# Mutating a minibinder against a DUF7674 family protein

The target was a DUF7674 family protein from Eubacteriales.

Target sequence: MSIIKPTPGHDEDSGPMTPEQFALRLGERFPEKRRTLLNHVQAYRRLAGHVFFAEEINTPLLALLEEEEDIGAIQWYCMLIEKMWFQGDTDAKNIVEVTIIERLSDDPALWLRFGQYISKEFRWAVNDKILPMLALNIPKLPTDGWQKKRPRNRK

Starting binder: GLKEDRETLVQIAATLIAQLQALTKVIEEGGENSPEQQAAIRKMREETKAKILEYFDKIEAQKAKEAAQ

Computed backbone of the complex, before any changes:
Amino acid sequence: MSIIKPTPGHDEDSGPMTPEQFALRLGERFPEKRRTLLNHVQAYRRLAGHVFFAEEINTPLLALLEEEEDIGAIQWYCMLIEKMWFQGDTDAKNIVEVTIIERLSDDPALWLRFGQYISKEFRWAVNDKILPMLALNIPKLPTDGWQKKRPRNRK
Amino acid sequence: GLKEDRETLVQIAATLIAQLQALTKVIEEGGENSPEQQAAIRKMREETKAKILEYFDKIEAQKAKEAAQ
Repeated sequence: MSIIKPTPGHDEDSGPMTPEQFALRLGERFPEKRRTLLNHVQAYRRLAGHVFFAEEINTPLLALLEEEEDIGAIQWYCMLIEKMWFQGDTDAKNIVEVTIIERLSDDPALWLRFGQYISKEFRWAVNDKILPMLALNIPKLPTDGWQKKRPRNRK
Repeated sequence: GLKEDRETLVQIAATLIAQLQALTKVIEEGGENSPEQQAAIRKMREETKAKILEYFDKIEAQKAKEAAQ
């Protein structure tokens, strides 16, 4: 698997994506999640996004981050989360905020690893917009290499 | 092209997910439906699930064609 990095195609999307569209993308990438999605919608009479994405993103991503062997899967999940935040509708953004990020932050070591796989732009969004909503004790992700415009010393 | 076809398929599949939700609600909340009406609605739900799985089969077929290039 080649390294997957976010491509700035910001104007290609025609509008906010729904949680259902993100769930379908999970089923495209991971065929075992296809039946899971159908069973979930039938059991809950809707896509209960906070339940579904906790089980189908948080659980596997935390396990992957613990081992760090399948880098391509880690990168894919992180890219999907980032798309849910920036390109998702209000419901998709809320799922990222109060479920996905909140659960990723529970283990400090895995939290820092997660931060290494997301874009600098998303690290700033997490630190400035998402974490202030959640809890006082969640450490900010490092933003090394992100600079506000400021004078650099003359070395 | 293939990219446009996939995006159209995703939109159709998302609509089918919404239909699955609506049919499930009708089954569970439709106490006034006759047994024949309930059976028809359950058949529609199974057909909707089958169409969603066909969407994934179409995506896999497209990936296989791309890999064969």

All structures and changes in binding described here were predicted by computation, and none was checked by measurement.

## Mutant 1: Ile17→Leu

With Ile17→Leu in the binder's first helix, predicted affinity rose. Leucine kept isoleucine's contacts with target Glu20 and Leu37 and also reached Val41, perhaps because it branches farther from the backbone. On the second helix, binder Asp57 and Lys63 gained salt bridges to target Arg34 and Glu28, while binder Tyr55 lost its hold on target Leu24 and Glu28. This mutant became the template for the next mutations.

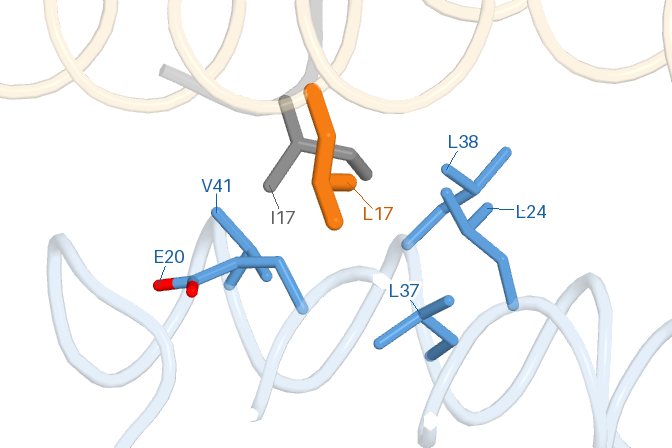
Ile17→Leu near target Glu20, Leu37 and Val41, with the old side chain gray, the new one orange and target residues blue. Throughout, dashed lines are the polar contacts of just the one model drawn; the text goes by what most predictions agree on, which may be fewer bonds.

## Mutant 2: Ala13→Phe and Thr24→Asp

Ala13→Phe with Thr24→Asp was far inferior by the score. In the template, Ala13 lay against target Leu24, and Thr24 against target Gln42 and Arg45. The mutant could not be placed reliably on the target, leaving the effects of added bulk and added charge unresolved.

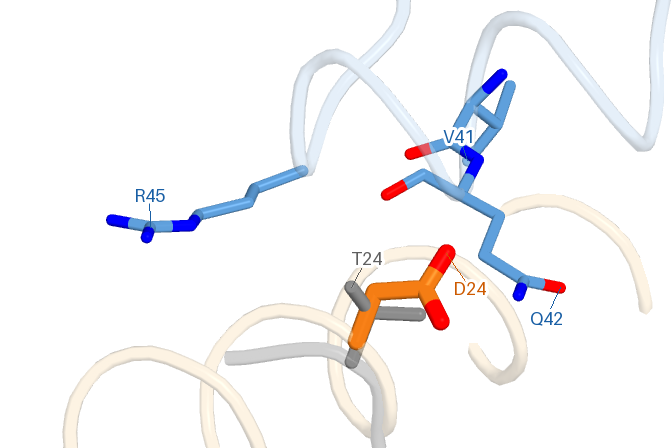
Thr24→Asp laid onto the template's pose, beside target Val41, Gln42 and Arg45.

## Mutant 3: Leu53→Gly and Phe56→Pro

Leu53→Gly and Phe56→Pro, both in the second helix, were predicted to be strongly deleterious together. Leu53 had covered target Leu38, and Phe56 had spanned target Leu24, Gly27, Glu28 and Arg34. No dependable binding arrangement emerged. Glycine and proline offer less nonpolar surface and both destabilize helices, so packing and fold may each have suffered.

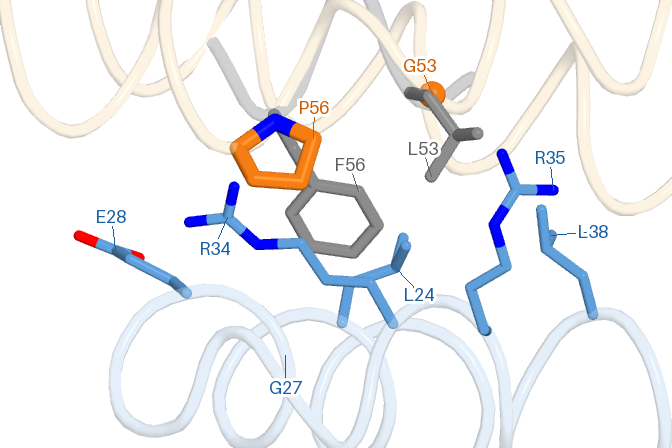
Leu53→Gly and Phe56→Pro laid onto the template's pose, near target Leu24, Arg34 and Leu38.

## Mutant 4: Thr24→Asp

Predicted affinity fell sharply with Thr24→Asp alone. Threonine's packing against target Gln42 and Arg45 gave way to an uncertain placement of the whole binder. A nearby arginine was evidently not enough to make aspartate favorable in this template.

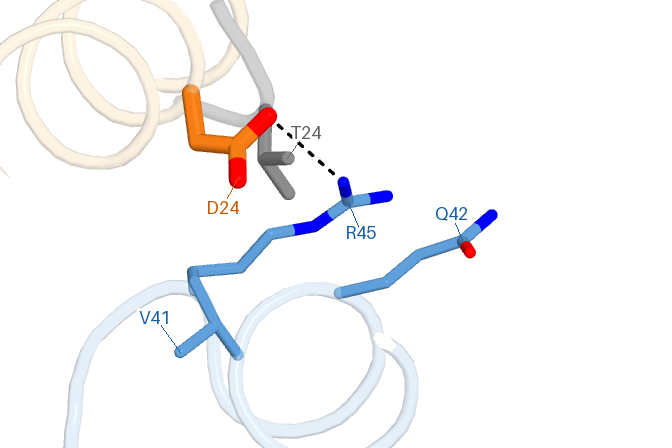
Thr24→Asp beside target Val41, Gln42 and Arg45.

## Mutant 5: Val10→Phe and Arg45→Val

Val10→Phe with Arg45→Val was far superior by the score. Val10 had only grazed target Leu24, whereas the phenylalanine ring lay across target Met17, Gln21, Leu24 and Arg25. Binder Arg45 had rested on target Gln42, which valine hardly reached.

Binder Gln21 also gained a hydrogen bond to target Glu20, and binder Arg6 was no longer close to the like-charged target Arg25, though binder Leu17 and Leu20 lost target Leu37 and Leu38, respectively. The ring's broad coverage was a plausible source of the gain, but neither mutation was made separately. Both entered the template.

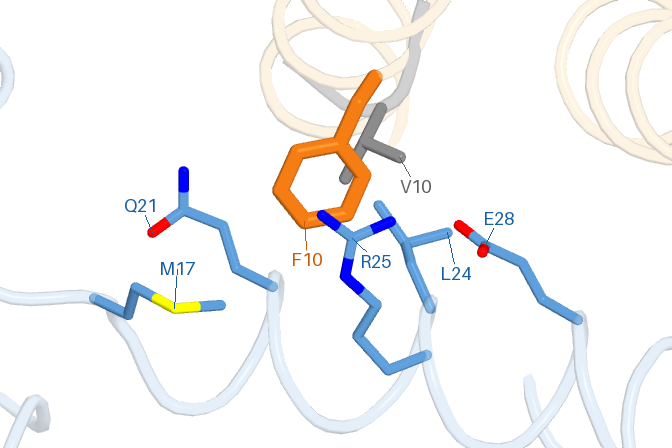
Val10→Phe among target Met17, Gln21, Leu24 and Arg25.

## Mutant 6: Phe10→Gly and Ala13→Phe

Combining Phe10→Gly with Ala13→Phe caused a large fall in predicted affinity. The pair moved the aromatic ring one turn along the helix, replacing a broad contact with glycine and adding bulk where alanine had met target Leu24. The resulting complex was too uncertain to interpret.

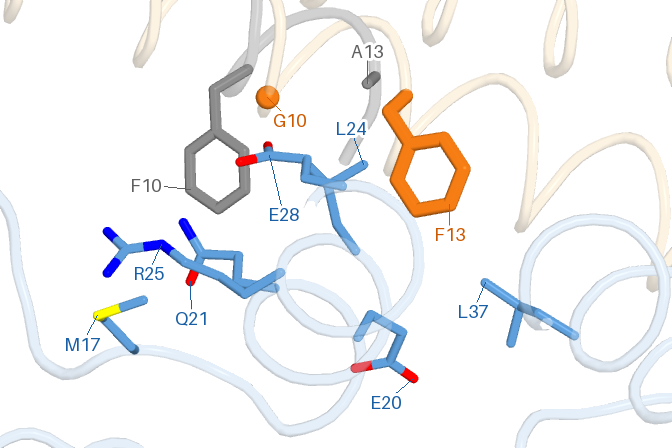
Phe10→Gly and Ala13→Phe near target Met17, Gln21, Leu24 and Leu37.

## Mutant 7: Leu17→Ile

The reversion Leu17→Ile was predicted to be strongly deleterious. In this template leucine contacted target Glu20 and Leu24, but isoleucine merely brushed Val41. The binder shifted, and its Gln21 came away from target Val41. As in mutant 1, side-chain shape seemed to matter even at equal size.

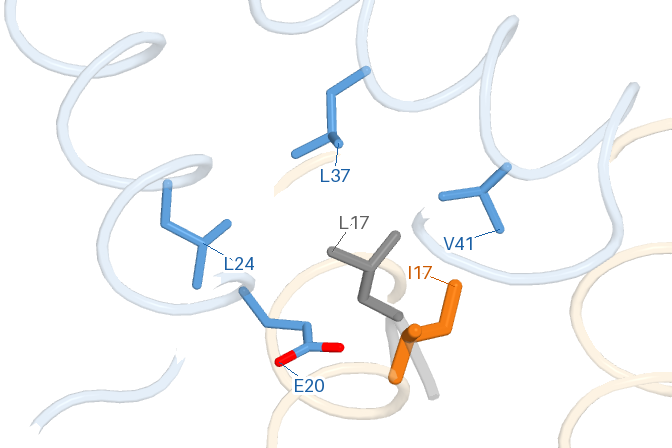
Leu17→Ile among target Glu20, Leu24, Leu37 and Val41.

## Mutant 8: Leu17→Ile and Thr24→Asp

Leu17→Ile with Thr24→Asp was inferior by the score. Isoleucine kept target Glu20 and exchanged Leu24 for Leu37, while aspartate kept target Arg45 but lost Gln42. Binder Gln21 and Lys25 lost their packing on target Val41 and Arg45, respectively. The drop was smaller than with Ile17 alone, suggesting that aspartate's effect depended on the rest of the binder.

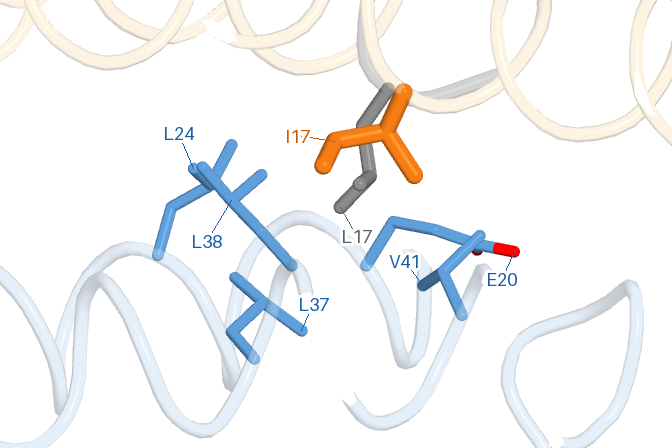
Leu17→Ile near target Glu20, Leu24, Leu37 and Val41.

## Mutant 9: Ala13→Phe

On its own, Ala13→Phe was far inferior by the score. Alanine had fitted against target Leu24, and with phenylalanine no credible pose was found. The template's arrangement may have left too little room for a ring.

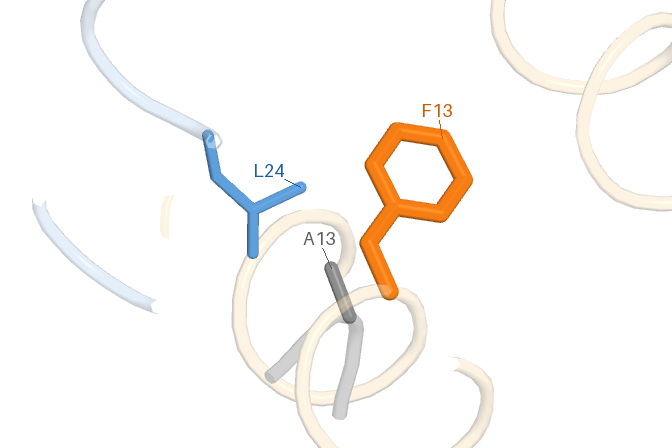
Ala13→Phe beside target Leu24.

## Mutant 10: Phe10→Gly

Predicted affinity dropped steeply with Phe10→Gly. Glycine made no lasting contact where the ring had covered target Met17, Gln21, Leu24 and Arg25. This supported a packing role for Phe10, although glycine might also have loosened the helix.

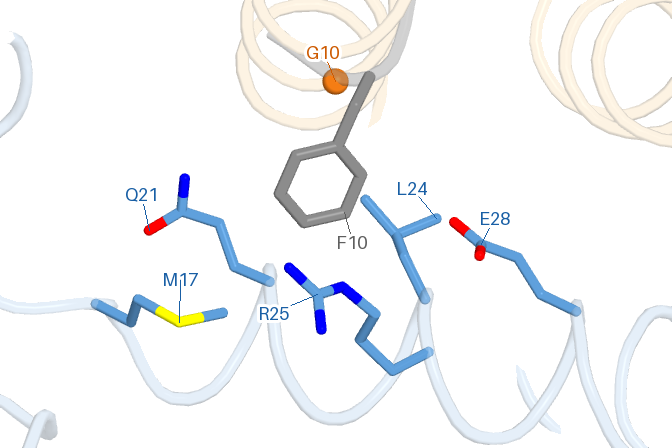
Phe10→Gly near target Met17, Gln21, Leu24 and Arg25.

## Mutant 11: Ala13→Phe and Gln62→Glu

Ala13→Phe with Gln62→Glu was predicted to be highly deleterious, and the binder's position was again unresolved. Unlike Ala13, which touched target Leu24, Gln62 had no consistent partner on the target. Adding a charge there did not offset the loss seen with Phe13 alone.

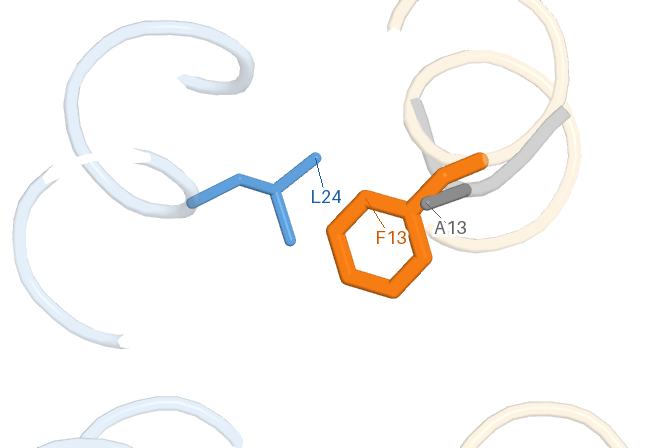
Ala13→Phe laid onto the template's pose, beside target Leu24.

## Mutant 12: Glu7→Ala and Glu28→Gln

Glu7→Ala with Glu28→Gln was predicted to be roughly neutral. Alanine gave up a marginal contact with target Arg25. Glutamine still lay against target Arg45 but could not form glutamate's salt bridge, and binder Lys25 lost contact with that arginine. The bridge therefore appeared dispensable, at least in this pair. The template was unchanged.

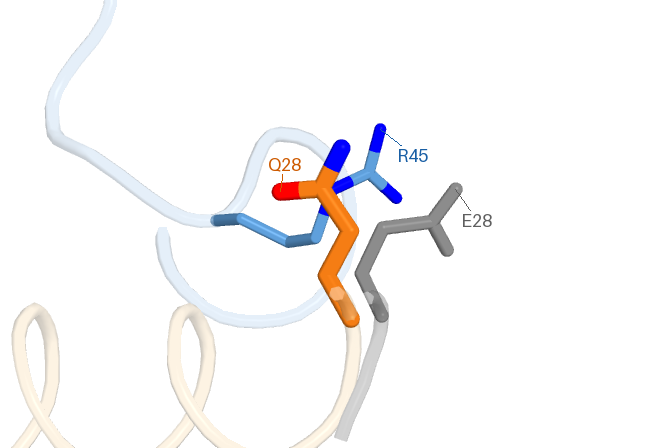
Binder Glu28→Gln beside target Arg45.

## Mutant 13: Leu20→Asp and Gln21→Ile

Leu20→Asp with Gln21→Ile lowered predicted affinity greatly. Aspartate scarcely reached target Val41, on which leucine had packed. Isoleucine retained target Val41 and Arg46 but lacked glutamine's hydrogen bonds to target Glu20 and the Leu47 backbone. A new contact from binder Leu17 to Val41 did not compensate. Either the charge beside a nonpolar residue or the missing hydrogen bonds could have been responsible.

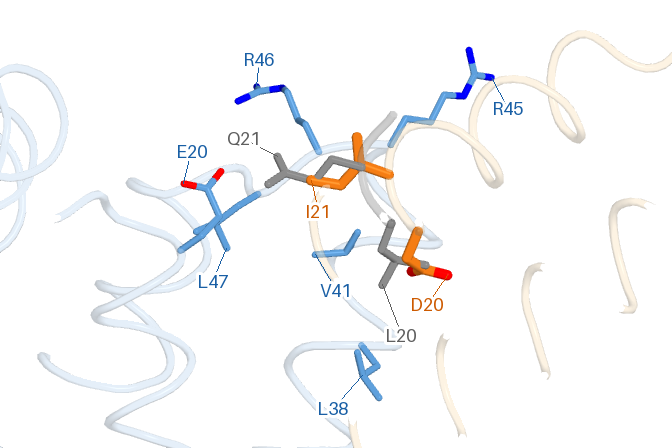
Leu20→Asp and Gln21→Ile near target Glu20, Val41, Arg46 and Leu47.

## Mutant 14: Glu28→Leu

Binder Glu28→Leu was far inferior by the score. Glutamate had packed and paired with target Arg45, whereas the leucine mutant had no well-defined pose. Since glutamine had been tolerated, loss of polarity seemed a likelier cause than loss of charge.

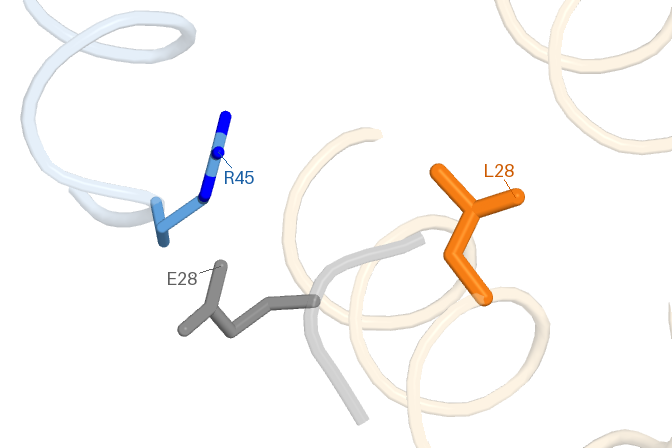
Binder Glu28→Leu laid onto the template's pose, beside target Arg45.

## Mutant 15: Leu20→Tyr and Leu53→Gln

Predicted affinity fell markedly with Leu20→Tyr and Leu53→Gln. Tyrosine kept target Val41, added packing on Leu38 and hydrogen-bonded to its backbone. Glutamine, however, retained little of Leu53's contact with Leu38, and binder Thr24 and Lys25 lost target Gln42 and Arg45, respectively. These losses may have outweighed tyrosine's new contacts.

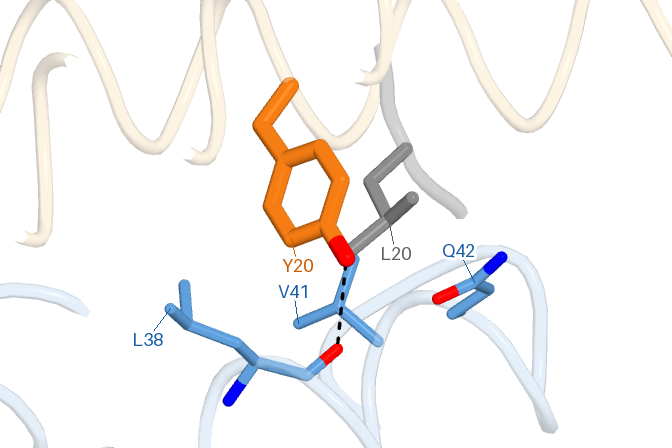
Leu20→Tyr beside target Leu38, Val41 and Gln42.

## Mutant 16: Ala14→Met and Leu20→Ile

Ala14→Met with Leu20→Ile was predicted to be deleterious. Methionine packed against target Glu20, Gln21 and Leu24, well beyond alanine's light touch. Isoleucine traded leucine's packing on target Val41 for glancing contacts with Leu38, Val41 and Gln42. Binder Leu17 gained target Val41 and binder Lys63 bridged to target Glu28, but binder Gln21 lost its Glu20 hydrogen bond and Val41 contact. Filling one space apparently came at a cost nearby.

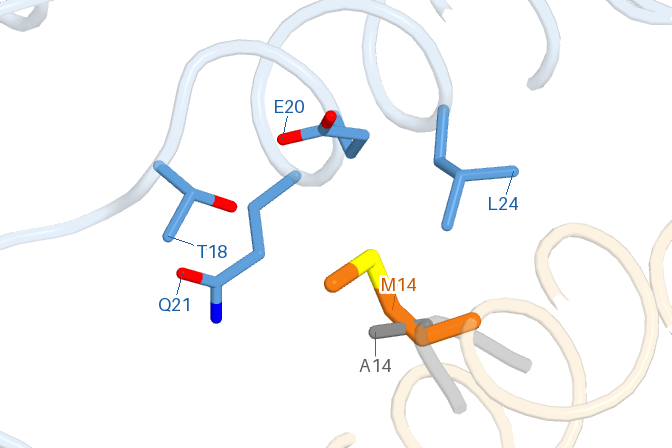
Ala14→Met near target Thr18, Glu20, Gln21 and Leu24.

## Mutant 17: Ala13→Phe and Thr24→Asp

On the template carrying Phe10 and Val45, Ala13→Phe with Thr24→Asp raised predicted affinity. The binder shifted, and Phe13 reached target Glu20, Leu24, Leu37 and Val41, where alanine had met only Leu24. Asp24 kept target Arg45 but lost Gln42. Binder Arg6 settled against target Glu28 and the like-charged Arg25, while Phe10 left Arg25 and Leu17 left Glu20 and Leu24.

The same pair had scored far worse in mutant 2, as had Phe13 alone on this template. Aspartate may have favored a pose with room for the ring, though the contacts did not show how. Both mutations were kept.

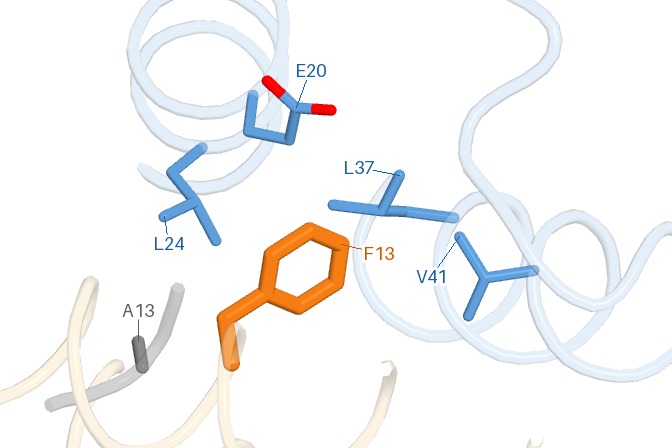
Ala13→Phe among target Glu20, Leu24, Leu37 and Val41, with the old binder laid onto the new pose.

## The resulting design

Mutant 17 was the best overall and far superior to the starting binder by the score, with a confidently modelled interface. It carried Val10→Phe, Ala13→Phe, Ile17→Leu, Thr24→Asp and Arg45→Val.

Final binder: GLKEDRETLFQIFATLLAQLQALDKVIEEGGENSPEQQAAIRKMVEETKAKILEYFDKIEAQKAKEAAQ

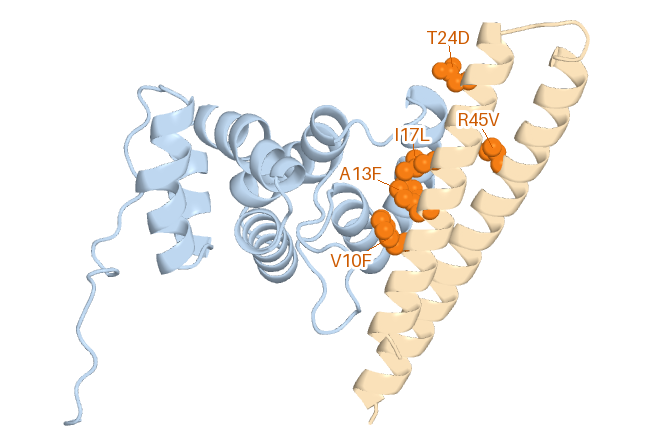
The final complex, with the target pale blue, the binder pale orange and side chains that differ from the start as orange spheres.

## What the predictions favored against this target

The predictions favored large nonpolar side chains over target Leu24, Leu37, Leu38 and Val41. On the binder's first helix, these were phenylalanines at 10 and 13 and leucines at 17 and 20. On the second, Ile52 and Leu53 covered target Leu38, and Phe56 reached Leu24.

Polar residues suited the edges. Binder Asp57 and Glu60 paired with target Arg34, and binder Arg6 and Lys63 with target Glu28, although these bridges were not probed individually. Near target Arg45, binder position 28 accepted glutamate or glutamine.

The predictions disfavored Gly10, Ile17 and Leu28 in the binder, along with every paired change that replaced Leu20, Gln21, Leu53 or Phe56. Phe13 and Asp24 were favored only together, and only in the binder that already carried Phe10 and Val45.